# Design review: a minibinder for the FAD-binding domain of UDP-N-acetylenolpyruvoylglucosamine reductase

A tyrosine on a target helix, ringed by binder side chains, is the landmark of this site. The target is the FAD-binding PCMH-type domain of UDP-N-acetylenolpyruvoylglucosamine reductase from Clostridium perfringens. All structures and binding outcomes here are computational estimates, with no measurement behind them.

Target sequence: RVGGPADILVTPVNEEQVVNTLKLCREYNVPYFILGNGSNILVKDGGISGVVIKFNKLNKITTEGNCVTAQSGALLKDVSKAALENNLRGFEFACGIPGSIGGAVFMNAGAYDGEMAHVIKSARVIDENCNIKNLTKEELELGYRSSIVMKKGYVVIEATVELESG

Starting 87-residue minibinder: MRRLITVEIDFDAMPDPDSLEVSYDEEALATAEPDDEVELEYIENGTRRRLTFSGGPIEDDAGASDSELEALVVYNRAVREAAARAR

The binder's second helix lies against target Leu24 and Tyr28, with binder Pro17 and Leu20 also touching the tyrosine. In a binder loop, Ile58 and Asp60 pair their backbone with that of target Asp7 and Leu9.

## 1. Valine in place of Pro57, leucine in place of Arg77

This variant comes out far behind the starting design in the prediction. Val57 rests against target Asp7, which the proline only grazes, but Leu77 loses most of the arginine's contact with target Tyr28. The binder shifts, its Leu20 leaving target Tyr28 and its Val79 leaving target Ala6. Neither mutation can be blamed alone.

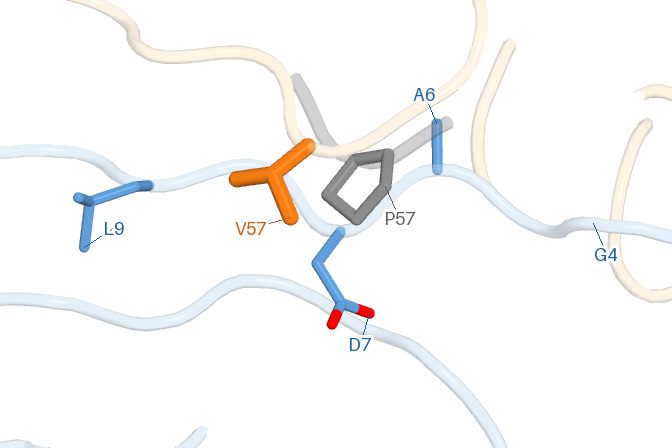
Valine (orange) in place of binder Pro57 (gray), with target Gly4, Ala6, Asp7 and Leu9 in blue. Only one of the repeated predictions is pictured each time, with dashes for its possible hydrogen bonds; the text counts only contacts that most of the models share.

## 2. Asparagine in place of Glu21, glutamate in place of Asn76

Together these mutations are expected to reduce affinity sharply, and the binder cannot be placed reliably. Binder Glu21 has no steady target contact, whereas Asn76 hydrogen-bonds to the backbone of target Ala6 and touches Gly50. A charge against that backbone is the likelier cause, though it is not tested separately.

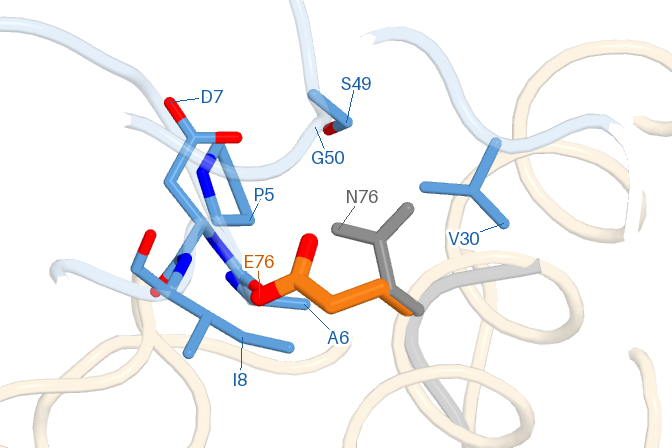
Glutamate in place of Asn76, overlaid on the earlier pose near target Ala6 and Gly50.

## 3. Lysine in place of Glu70

The mutation is predicted to be very harmful. Binder Glu70 lies along target Leu24 and Tyr28 and hydrogen-bonds to the tyrosine; with lysine, no convincing complex emerges. Lysine reverses the charge and cannot accept a hydrogen bond, either of which could matter.

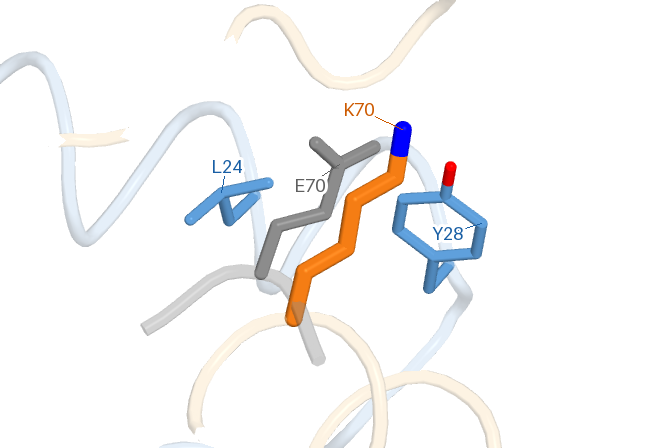
Lysine in place of Glu70, beside target Leu24 and Tyr28.

## 4. Methionine in place of Leu69

Predicted affinity falls steeply. Binder Leu69 nestles against target Thr21 and Leu24, while the methionine variant has no dependable binding mode. Both side chains are hydrophobic, so leucine's branched, less flexible shape may be what suits this patch.

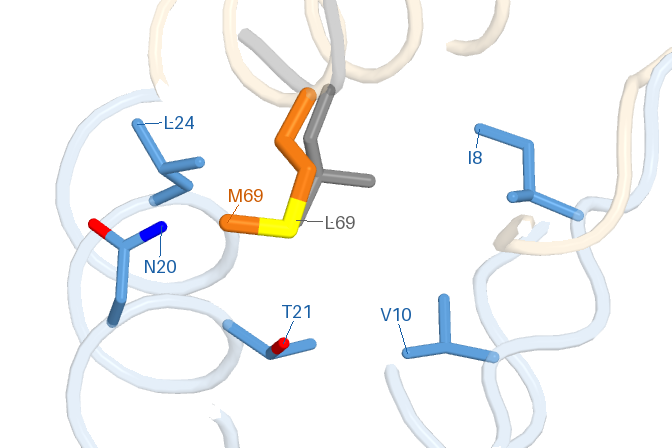
Methionine in place of Leu69, overlaid on the earlier pose near target Thr21 and Leu24.

## 5. Histidine in place of Asn76

Histidine comes out behind in the prediction. It keeps the hydrogen bond to the backbone of target Ala6, adds one to that of Gly50, and extends its packing to target Ala6, Ile8 and Val30. These richer contacts do not explain the loss, though burying a larger polar ring may carry a cost.

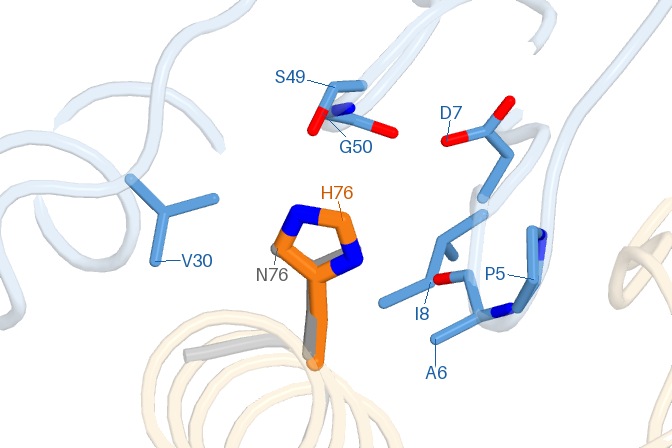
Histidine in place of Asn76, among target Ala6, Ile8, Val30 and Gly50.

## 6. Asparagine in place of Asp60, glycine in place of Arg80

The pair is predicted to be harmless, but offers no clear gain and is not kept. Asn60 preserves the backbone pairing with target Leu9. Gly80 gives up the arginine's contact with target Pro31 and its hydrogen bond to the Ser49 backbone, and binder Tyr75 leaves target Ala6. New contacts may compensate: binder Ala62 reaches target Val13, and Asn76 engages target Ser49 and Gly50 more closely.

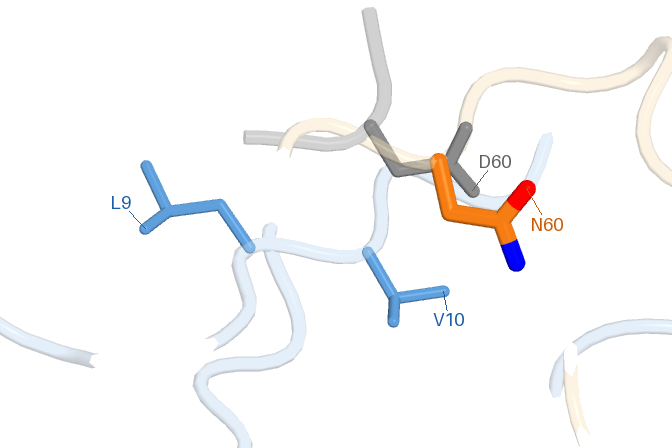
Asparagine in place of Asp60, beside target Leu9 and Val10.

## 7. Valine in place of Ile58, phenylalanine in place of Glu70

A large loss of affinity is expected, and the binder's position becomes uncertain. Ile58 bonds to target Asp7 and Leu9 through its backbone, which valine could in principle also do. Phenylalanine cannot reproduce the hydrogen bond from Glu70 to target Tyr28, making it the stronger suspect, although unproven.

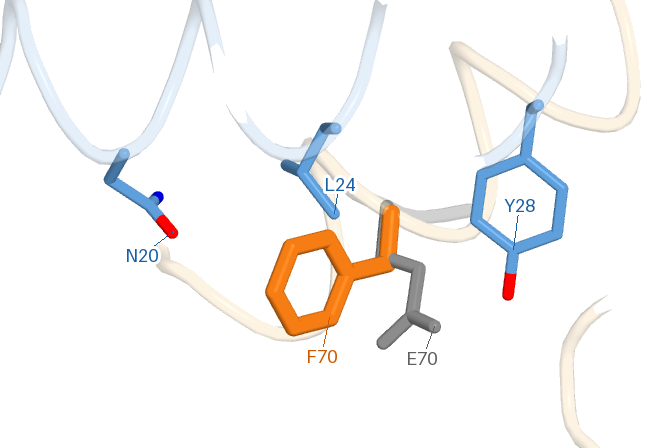
Phenylalanine in place of Glu70, overlaid on the earlier pose near target Asn20, Leu24 and Tyr28.

## 8. Alanine in place of Asn76, leucine in place of Arg80

The prediction puts this variant far behind, with no trustworthy placement. Neither new side chain can replace the hydrogen bonds to the target backbone at Ala6 and Ser49. Since variant 6 tolerates losing Arg80, suspicion falls on Ala76, but leucine may do harm of its own.

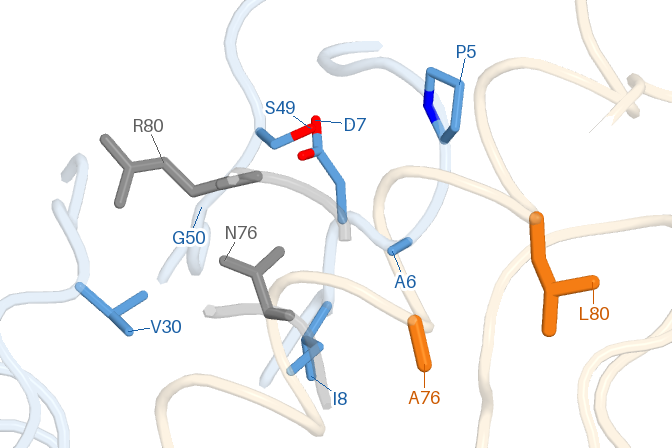
Alanine in place of Asn76 and leucine in place of Arg80, overlaid on the earlier pose near target Ala6, Ser49 and Gly50.

## 9. Isoleucine in place of Glu70

Isoleucine is expected to reduce affinity greatly, and the model settles on no reliable complex. A hydrophobic side chain might seem to suit target Leu24 and Tyr28, but apparently it cannot substitute for glutamate's reach and hydrogen bond.

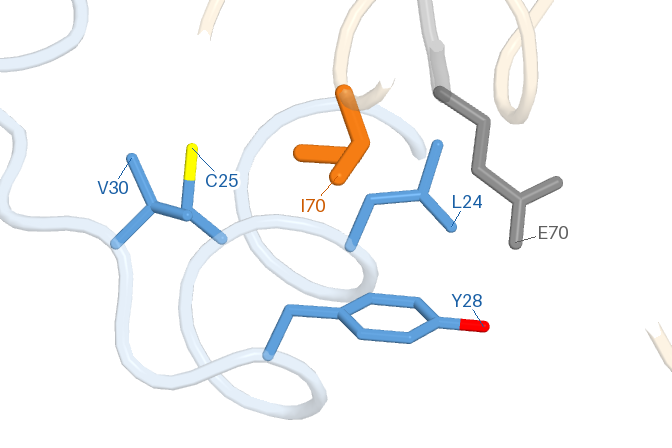
Isoleucine in place of Glu70, with target Leu24, Cys25, Tyr28 and Val30.

## 10. Glutamine in place of Ile58, aspartate in place of Glu70

These mutations are predicted to be severely harmful, leaving the binding mode unresolved. Aspartate keeps the charge but is one carbon shorter, perhaps too short to reach target Tyr28. Glutamine may also unsettle the loop that pairs with target Asp7 and Leu9.

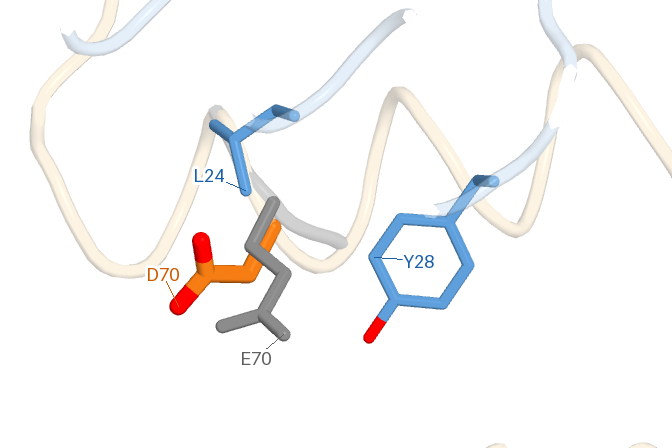
Aspartate in place of Glu70, overlaid on the earlier pose beside target Leu24 and Tyr28.

## 11. Leucine in place of Pro57

Leucine is expected to enhance affinity, and this variant replaces the start as the best design so far. Where proline only brushes target Gly4 and Asp7, leucine sits against Val2, Asp7 and Leu9. Binder Gly56 also gains a backbone hydrogen bond with target Ala6. Removing the proline ring plausibly frees the loop to extend its pairing.

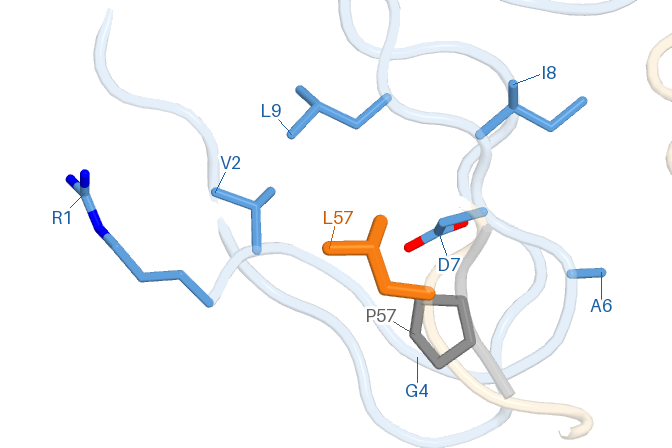
Leucine in place of Pro57, with target Val2, Ala6, Asp7 and Leu9.

## 12. Valine in place of Asp60, arginine in place of Ala83

Added to the Leu57 design, the pair is predicted to be helpful, and both mutations carry forward. Like the aspartate in that design, Val60 pairs with the backbone of target Leu9 and touches Val10. Binder position 83 trades a glancing contact with target Ile48 for one with Pro5, while binder Arg77 gains contact with target Val30. Valine may better suit an extended backbone and a nonpolar neighbor, but the credit cannot be divided.

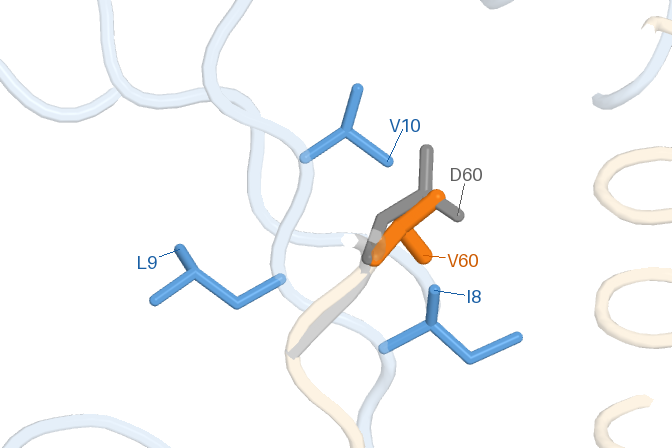
Valine in place of Asp60, alongside target Ile8, Leu9 and Val10.

## 13. Phenylalanine in place of Val73

Against the best design so far, this variant comes out behind in the prediction. The ring keeps valine's contacts with target Leu24, Tyr28 and Val30 and adds Ile8, Cys25 and Val51. However, binder Leu72, Asn76 and Arg77 lose their packing against target Ile8, Gly50 and Val30, respectively. The extra bulk may prop the helix away.

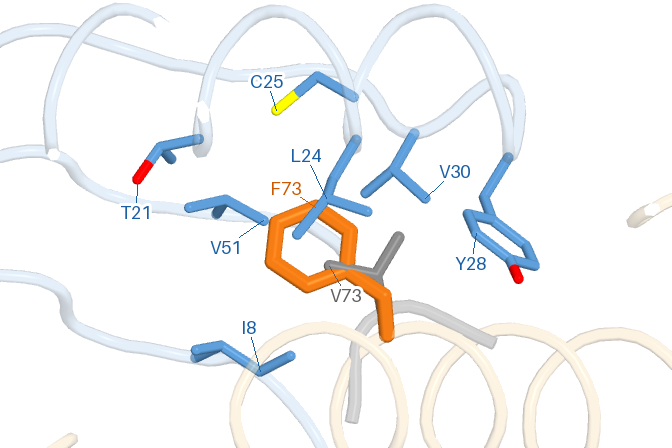
Phenylalanine in place of Val73, among target Ile8, Leu24, Cys25, Tyr28, Val30 and Val51.

## 14. Asparagine in place of Asp66, arginine in place of Leu72

Affinity is expected to drop. Binder position 66 loses its hydrogen bond to target Asn20, and Arg72 only skims target Ile8, which leucine covers. Either loss could be responsible, and a new contact between binder Ile58 and target Ala6 does not make up the difference.

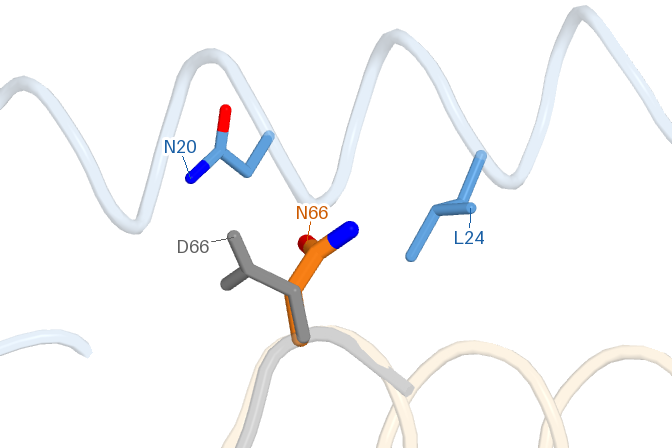
Asparagine in place of Asp66, near target Asn20 and Leu24.

## 15. Aspartate in place of Glu68

The prediction is essentially unchanged, and the mutation is not adopted. Neither side chain has steady contact with the target. Binder Leu72 loses its packing against target Ile8, suggesting that this contact alone is not decisive.

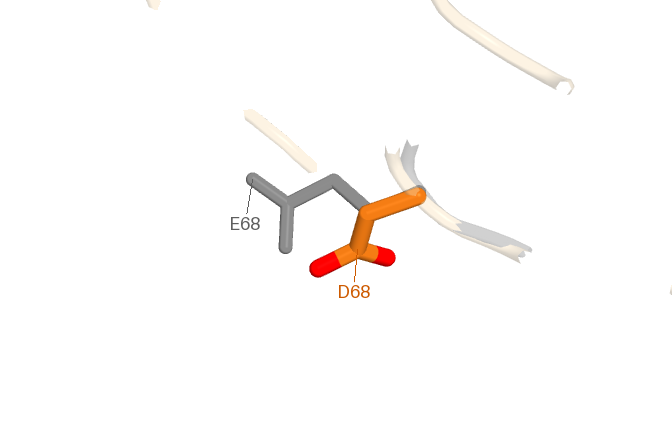
Aspartate in place of Glu68, with no target residue close enough to draw.

## The final design and what the target wants

The best design overall is variant 12, with leucine in place of Pro57, valine in place of Asp60 and arginine in place of Ala83. It comes out far ahead of the start in the prediction, and its modelled interface is confident.

Final sequence: MRRLITVEIDFDAMPDPDSLEVSYDEEALATAEPDDEVELEYIENGTRRRLTFSGGLIEVDAGASDSELEALVVYNRAVREARARAR

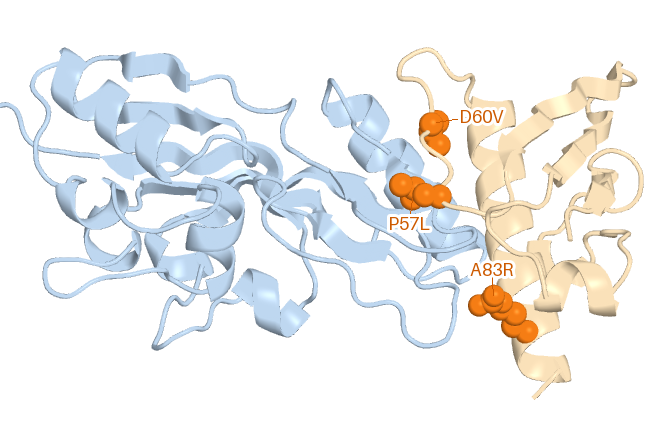
The final complex, with the target pale blue, the binder pale orange and side chains that differ from the start as orange spheres.

The predictions favor a binder loop at positions 55 to 60 that pairs its backbone with target Ala6, Asp7 and Leu9. Leucine is preferred to proline at 57, while Val60 is supported only together with Arg83.

On the binder's helix, they favor glutamate at 70 to hydrogen-bond with target Tyr28, leucine at 69 against target Thr21 and Leu24, a compact valine at 73, and asparagine at 76 facing the target backbone. Asp66 and Leu72 are worth keeping, though they are tested only jointly. Positions 68 and, less certainly, 80 look more tolerant.

The predictions argue against replacing Glu70 or enlarging positions 73 and 76, where bigger side chains touch more of the target yet lower the expected affinity.